# Fitting a nanobody to a Wolbachia repeat protein

The target is a tetratricopeptide repeat protein from Wolbachia, or possibly one domain of it. The site lies along its helices, where a patch of leucines adjoins more polar ground.

Target sequence: MITRKKKTLLERALPISEKHYGPDYFEVAAILTNLSSSYGTLGNHNKQKELLERTLTIKEKHYGPDHFEVARTLANLGNSYRALGTPQKAKELLERALPVLRTCLKSS

Starting nanobody (VHH): EVQLVESGGGLVQAGGSLRLFCAASGFTVSDYIMAWLRQAPGKRREWVALIFELGLTVYADSVKDRFTISRDNAKNTVSLQMNSLKPEDTAIYFCARVQPFGKILWGQGTQVTVSS

Predicted complex (target, then binder):
């Protein structure tokens, strides 16, 4: 129930955010990330993957490829690929993400 | 108020097992990357295990296949099962929330001592 209600609210917020900020703005990426989580919890891993791929494109353009937020999205996208039965793609994405995440954990 | 409280540490013989717990309050653990880190005497803090928002887990090579990070969303806890413990696993273990832009929220830590 909470997941379904959260999904519905996010689906209503997305077009409003896109219209106000433009489709490539960071606020849109935040909504896409949360929506992807809701779809994953509901078992729709294909939709989750699609939303995270779009999220990744926005974040790479905004932050560059080596930013923590890009690495975070790569890891979550890898999980969606694993759920869809493509573990080699998941491994590739995680190998790209891990150095950035390790650097983050070493700084306090 | 956001807090992380670790427990479950102690003294254990080499080859033994321990389970560490991290109780989180003020936030939902599944909304963040959660981690266990450790700091051995005289060494830098090192990451041990991560669990991502969507459930993917990653381990340091030194603990892979011996340690398991897990999450109980109903209890809002993160745990670390440590098997086949070695003296080099002796450290203070910290639960951490990984925040945007790489900032990390730490717990106080729990001591694990592995005797030979």
């Amino acid at each position: 129930m909470i997941t379904r209600k959260k999904k519905t609210l996010l689906e209503r917020a997305l077009p409003i955010s896109e219209k106000h900020y433009g489709p490539d703005y960071f606020e849109v990426a935040a909504i896409l990330t949360n929506l992807s989580s809701s779809y994953g919890t509901l078992g729709n891993h294909n939709k989750q993957k699609e939303l995270l791929e779009r999220t990744l494109t926005i974040k790479e353009k905004h932050y560059g490829p080596d930013h923590f937020e890009v690495a975070r999205t790569l890891a979550n996208l890898g999980n969606s690929y694993r759920a869809l039965g493509t573990p080699q793609k998941a491994k590739e994405l995680l190998e790209r993400a891990l150095p950035v995440l390790r650097t983050c954990l070493k700084s306090s | 108020e956001v807090q992380l409280v670790e427990s479950g540490g102690g003294l254990v013989q080499a080859g033994g097992s321990l389970r560490l717990f991290c109780a989180a309050s003020g936030f939902t653990v599944s909304d963040y990357i959660m981690a266990w880190l450790r700091q051995a005497p005289g060494k830098r803090r090192e990451w041990v295990a991560l669990i991502f928002e969507l459930g993917l887990t990653v381990y340091a090579d030194s603990v892979k296949d011996r340690f398991t990070i897990s999450r109980d969303n109903a209890k809002n806890t993160v745990s670390l099962q440590m098997n086949s413990l070695k003296p080099e696993d002796t450290a203070i273990y910290f639960c951490a929330r990984v925040q945007p832009f790489g900032k990390i929220l730490w717990g106080q830590g729990t001591q694990v001592t592995v005797s030979s």

Numbering runs sequentially along each chain, not by an antibody scheme. Target residues are labelled as such, and all others are the nanobody's. Of its three binding loops, CDR1 initially meets target R72, CDR2 spans target N76, N79 and the leucines, and CDR3 reaches target F68 and L105.

All structures and outcomes here are computed, not measured in an experiment. Each mutant is made from the best design so far, and its replacements are kept only if it comes out ahead.

## 1. What does L54A/F101R do?

L54 in CDR2 lies against target S37, N76 and N79, with a backbone hydrogen bond to the last. F101 in CDR3 rests on target Y63 and H67.

Result: Predicted binding is essentially unchanged. A54 makes backbone hydrogen bonds to target N76 and N79, and R101 makes one to target E69. These may offset the lost packing.

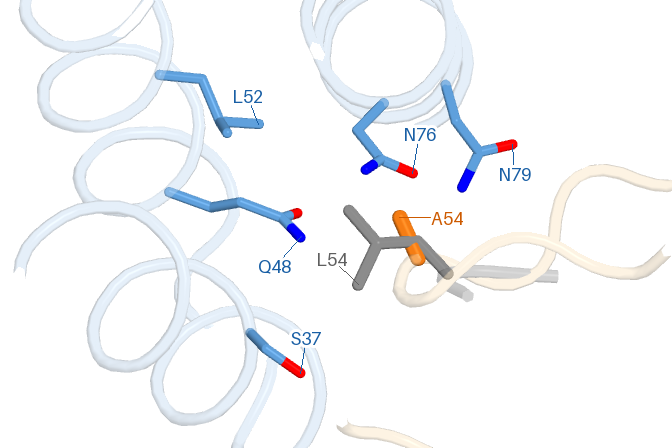
L54A near target S37, N76 and N79, with the old side chain gray, the new one orange and target residues blue. The close-ups each come from a single predicted structure, whose polar contacts are dashed; only those that persist from model to model count as bonds in the text.

## 2. How does F101Q/I104T fare?

Two hydrophobic CDR3 residues turn polar: F101, on target Y63 and H67, and I104, on target L105.

Result: The mutant comes out ahead in the prediction and is carried forward. T104 hydrogen-bonds to the backbone of target C104, a residue Q101 only grazes, while V98 moves from target F68 to L105. The new bond may help, but neither replacement is tested alone.

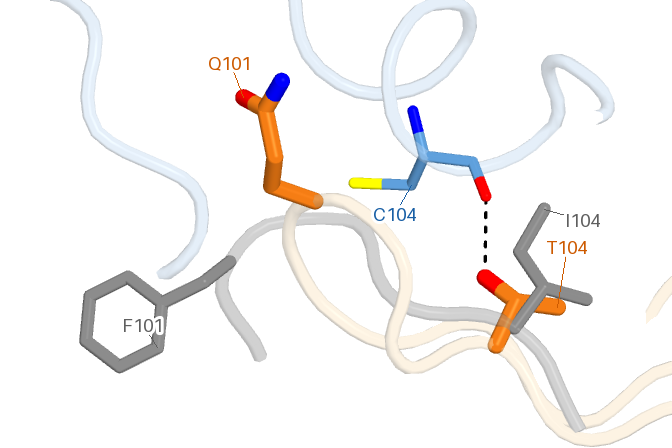
F101Q/I104T beside target C104, with the old binder laid onto the new pose.

## 3. What happens with A35L/P100Y?

A35 in CDR1 just brushes target L105, and P100 in CDR3 sits against target F68.

Result: Predicted binding is reduced. L35 adds no real contact. Y100 hydrogen-bonds to target H67 and touches target E69, but T104 loses its hydrogen bond, and I33 and L37 lose packing on the target's leucines. Those losses probably outweigh the gains.

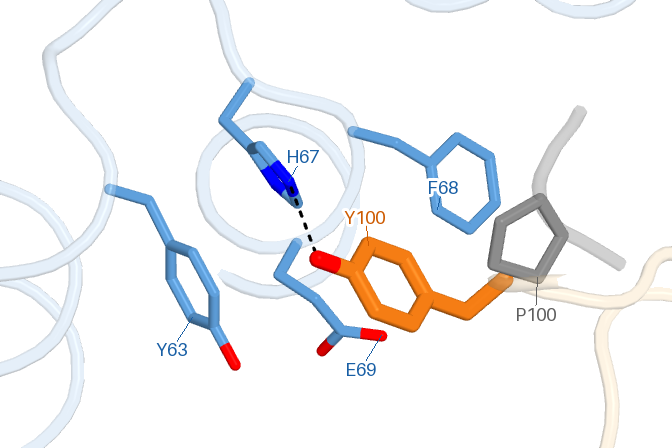
P100Y near target H67, F68 and E69, with the old binder laid onto the new pose.

## 4. What is the effect of L50M/T104F?

L50 in CDR2 lightly touches target L98 and L105. T104 holds the hydrogen bond to target C104.

Result: The pair is predicted to destabilize the complex. Both new side chains reach target L105, and F104 also meets target S108. However, phenylalanine has no hydroxyl to keep threonine's bond, and I33, L37 and F52 lose leucine contacts, which may explain the decline.

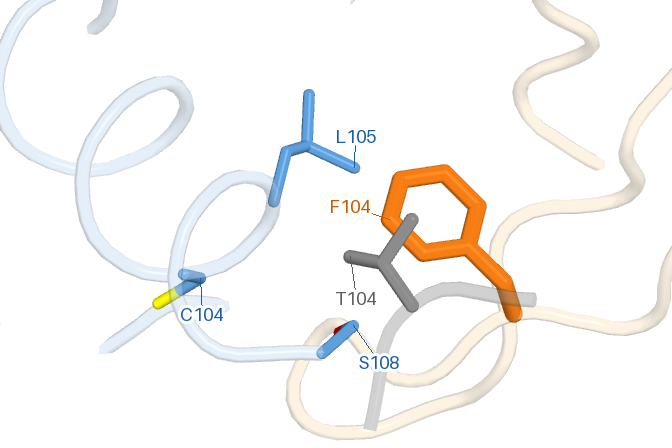
T104F beside target C104, L105 and S108.

## 5. What does E53Q change?

E53 in CDR2 forms a salt bridge with target R72. Glutamine has a similar shape but no charge.

Result: This mutant comes out behind in the prediction. Q53 only skims target R72 and N76, and D31 loses its backbone hydrogen bond to that arginine. The negative charge appears to anchor this part of the interface.

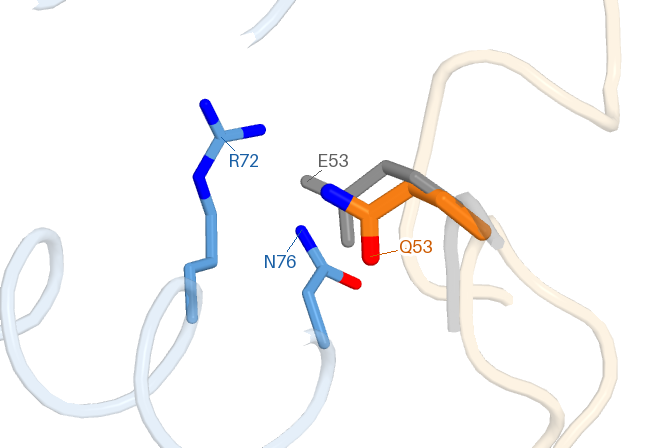
E53Q beside target R72 and N76.

## 6. How does L54G/G102P compare?

L54 touches target N76 and makes a backbone hydrogen bond to target N79. G102 in CDR3 grazes target S108.

Result: Predicted binding stays about level, so neither replacement is kept. G54 retains only faint contact and P102 has no steady partner, but Q101 now engages target C104 and the backbone of target K106. Either that compensates, or leucine's side chain contributes little.

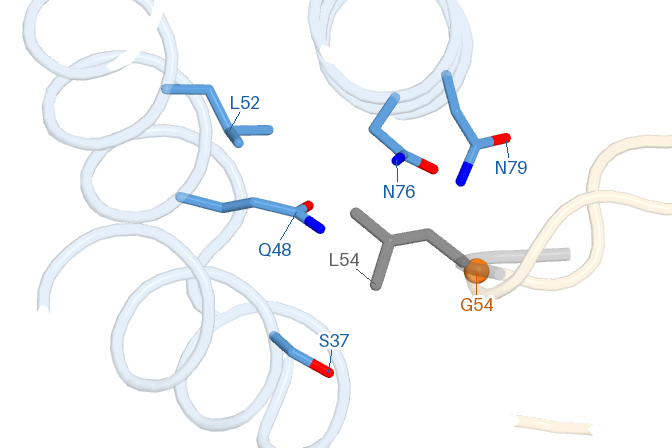
L54G near target S37, N76 and N79.

## 7. What comes of L54I/L56V?

L54 meets target N76 and N79, while its CDR2 neighbour L56 lies across target N79, R82 and L94.

Result: Predicted binding is reduced. I54 touches both asparagines but lacks the backbone hydrogen bond, and the shorter V56 reaches only target L94. Even conservative swaps can evidently cost contacts, and either loss could be responsible.

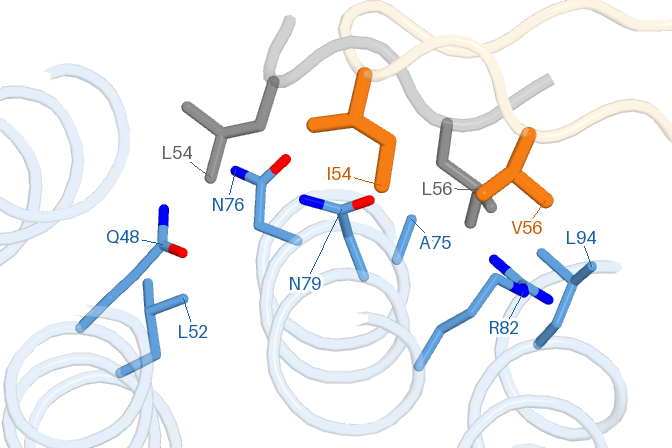
L54I/L56V among target N76, N79, R82 and L94.

## 8. What does A35Y do?

The small A35, in marginal contact with target L105, becomes an aromatic residue.

Result: The replacement is predicted to destabilize the complex severely. The nanobody cannot be placed reliably on the target, so there are no new contacts to interpret. One possibility is that this position has no room for a ring.

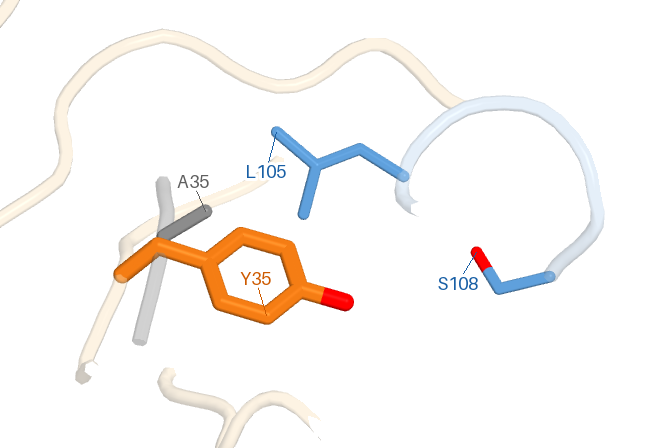
A35Y with target L105 and S108.

## 9. How does L50A/G55A fare?

Both CDR2 residues make only glancing contact, L50 with target L98 and L105, and G55 with target N79.

Result: The mutant falls behind in the prediction, although E53 gains a hydrogen bond to target N76. Neither alanine touches the target steadily. The contacts explain little, though the loop's shape may depend on leucine's bulk or glycine's flexibility.

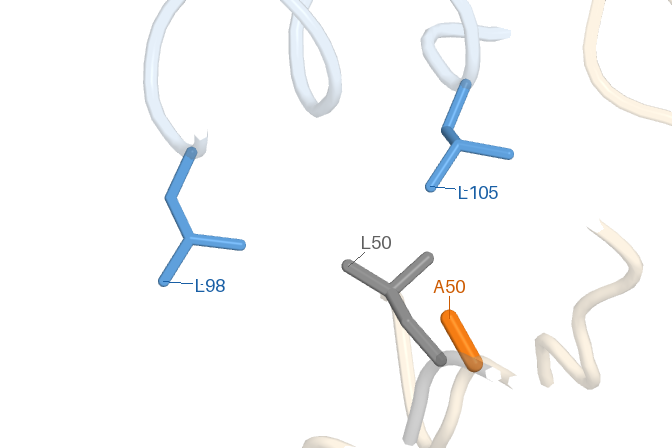
L50A near target L98 and L105.

## 10. What happens with L54T/V58M?

L54 sits by target N76 and N79. V58, further along CDR2, rests on target L94 and L98.

Result: Predicted binding is reduced. T54 hydrogen-bonds to both asparagines and M58 reaches target L98 and L101, but the nanobody shifts, and I33, L37 and F52 lose leucine contacts. The added bonds apparently do not pay for that rearrangement.

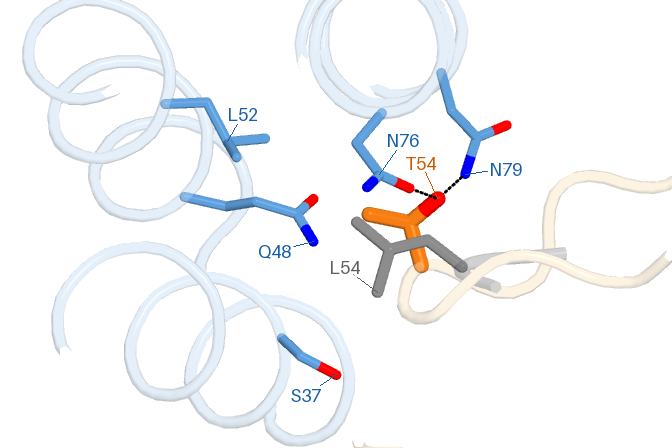
L54T near target S37, N76 and N79.

## 11. What is the effect of V58T/Q99G?

V58 contacts target L94 and L98, while Q99 in CDR3 only brushes target F68 and C104.

Result: The pair is predicted to stabilize the complex and joins the best design so far. T58 keeps only target L94, and G99 remains marginal. With no new contact to explain the gain, neither replacement can take the credit.

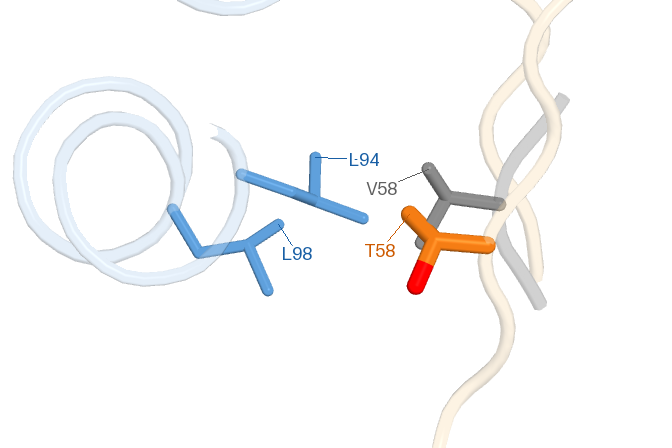
V58T beside target L94 and L98.

## 12. What does G55D/G102T change?

Two glycines gain side chains: G55, at the edge of target N79 and R82, and G102, which grazes target S107.

Result: The mutant comes out behind in the prediction. Neither new residue finds a steady partner, and framework residue W47 loses contact with target L105. Restricting the loops' backbones may carry a cost that nothing here repays.

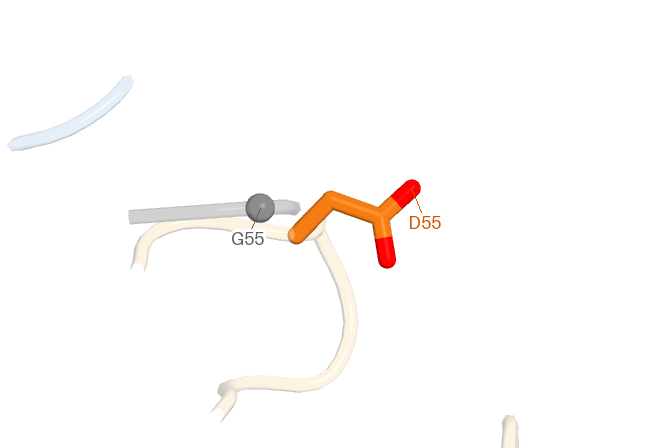
G55D, with no target residue close enough to be drawn.

## 13. How does I33V/G102Q compare?

I33 in CDR1 nestles against target F68, R72 and L101. G102 scarcely reaches target S107.

Result: Predicted binding is about the same, and the pair is set aside. The smaller V33 only grazes target R72, but Q102 meets target S108 and L54 gains a backbone hydrogen bond to target N76. Losses and gains may cancel.

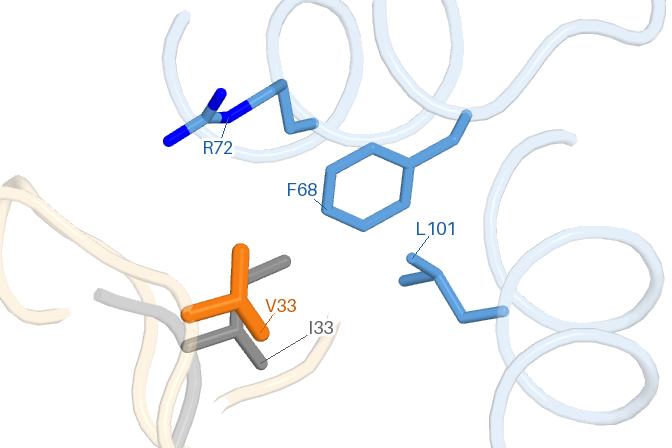
I33V among target F68, R72 and L101.

## 14. What comes of T58F/V98L?

Two compact side chains grow: T58, on target L94, and V98 in CDR3, on target L105.

Result: Predicted binding is sharply reduced. F58 adds target L98, and the new leucine adds target F68 and L101. Meanwhile F52 loses its packing with target L94, and L54 with target N79, suggesting that the extra bulk unseats CDR2.

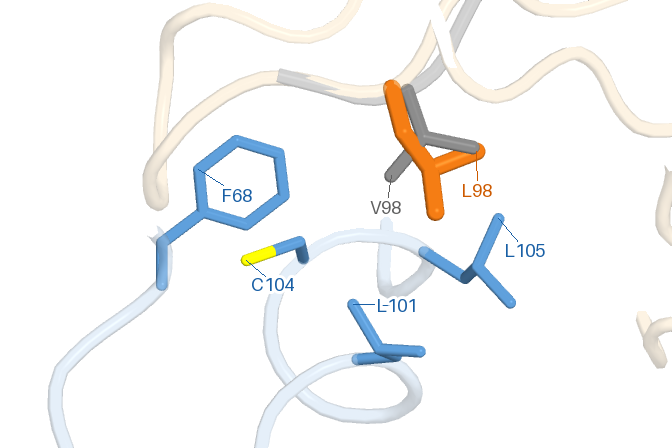
V98L among target F68, L101 and L105.

## 15. What does L50E/G55R do?

Charges replace L50, which skims target L98 and L105, and G55, which skims target N79 and R82.

Result: This mutant lands far behind in the prediction. E50 forms a salt bridge with target R102, but R55 has no steady contact, F52 loses target L94, and T104 loses its hydrogen bond. A charge beside the leucine patch may cost more in lost hydration than the bridge returns.

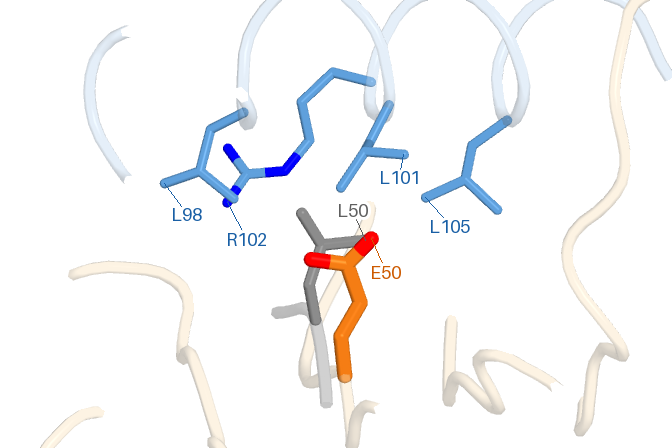
L50E near target L98, R102 and L105.

## 16. How does L54S/V98F fare?

L54 lies against target N76 and N79, and V98 against target L105.

Result: The pair is predicted to destabilize the complex greatly. S54 hydrogen-bonds to both asparagines and F98 spans target F68 and L105, but the nanobody moves, breaking contacts made by I33, P100 and T104. As in mutant 14, bulk at position 98 is a plausible but unisolated cause.

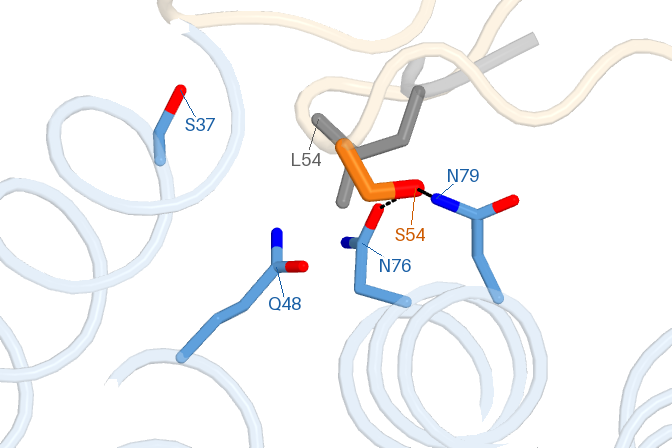
L54S near target S37, N76 and N79.

## 17. What happens with L54Q?

L54 touches target N76 and N79, hydrogen-bonding to the latter through the backbone. Glutamine is longer and ends in an amide.

Result: Predicted binding is greatly improved, and the replacement is kept. Q54 hydrogen-bonds to target S36 and Q48, lies against target S37 and N76, and makes backbone bonds to both asparagines. L56 also gains contact with target A75 and a backbone bond to target N79. Glutamine seems to combine the reach and polarity needed for partners that shorter or nonpolar side chains cannot bond with.

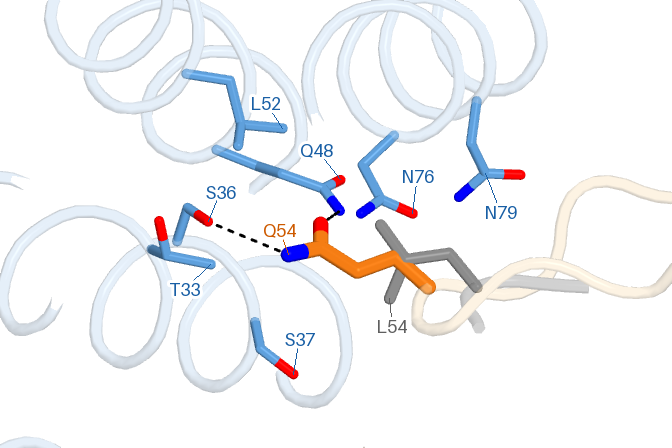
L54Q among target S36, S37, Q48, N76 and N79.

## 18. What is the effect of L56S?

L56 now covers target A75, N79 and L94, with a backbone hydrogen bond to the asparagine.

Result: The mutant comes out behind in the prediction. S56 touches only target N79 and loses the bond. Serine is probably too short and polar to bridge across to the hydrophobic patch.

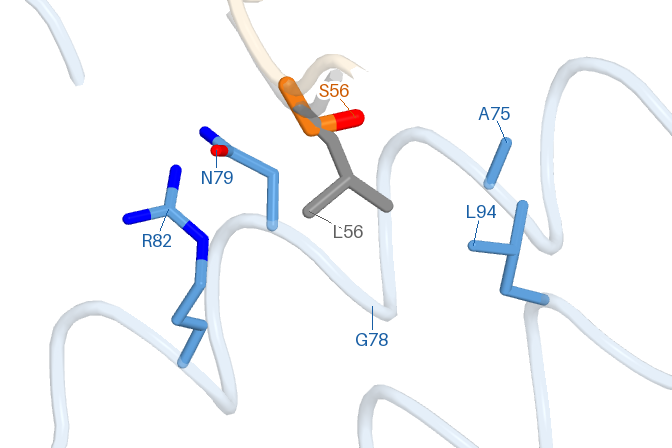
L56S near target A75, N79 and L94.

## 19. What does Q54T change?

Q54 hydrogen-bonds to target S36 and Q48, with backbone bonds to target N76 and N79. Threonine is also polar, but shorter and branched.

Result: Predicted binding is strongly reduced. T54 still touches both asparagines and bonds to target N79, but the links to target S36 and Q48 vanish, along with L56's recent gains. Polarity without reach appears insufficient.

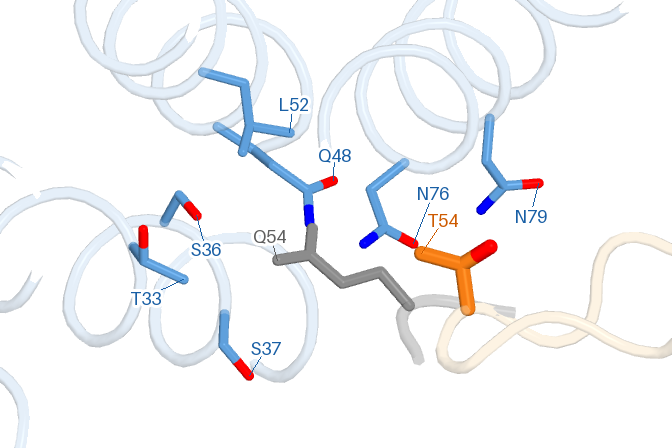
Q54T among target S36, Q48, N76 and N79.

## The best design overall

Mutant 17, carrying L54Q/V58T/Q99G/F101Q/I104T, comes out far ahead of the starting nanobody in the prediction, and its interface is modelled with confidence.

Final sequence: EVQLVESGGGLVQAGGSLRLFCAASGFTVSDYIMAWLRQAPGKRREWVALIFEQGLTTYADSVKDRFTISRDNAKNTVSLQMNSLKPEDTAIYFCARVGPQGKTLWGQGTQVTVSS

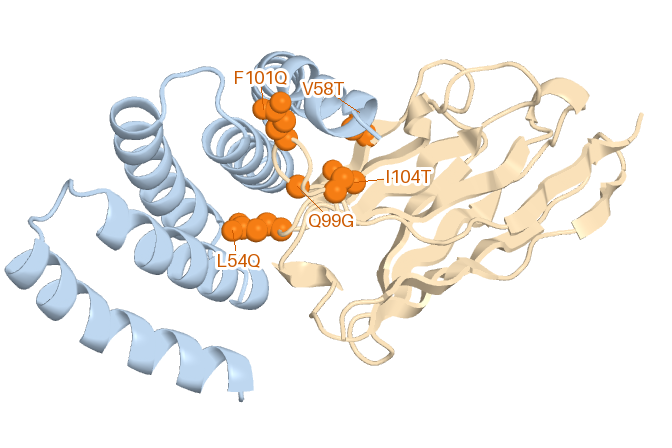
The final complex, with the target pale blue, the nanobody pale orange and side chains that differ from the start as orange spheres.

## What this target wants from a binder

On the polar side of the site, the predictions favor three CDR2 features, each supported by a single replacement. Position 53 needs a negative charge for target R72. Position 54 does best with glutamine, long and polar enough to bond with target S36 and Q48. Position 56 prefers a hydrophobic side chain with leucine's reach, spanning target A75, N79 and L94.

Elsewhere, the favored design covers the target's leucines with hydrophobic I33, L37, W47, F52, V98 and W106, and sets P100 against target F68. T104 supplies a hydrogen bond to the backbone of target C104. Like T58, G99 and Q101, it arrives as half of a pair, so its own share is uncertain.

The predictions disfavor tyrosine at position 35. Less firmly, since the evidence comes from paired replacements, they also argue against enlarging position 58 or 98 and against replacing L50 or G55. Above all, they favor new contacts that leave the existing ones intact: added bulk, hydrogen bonds and even a salt bridge fare poorly when packing on the leucine patch is disturbed.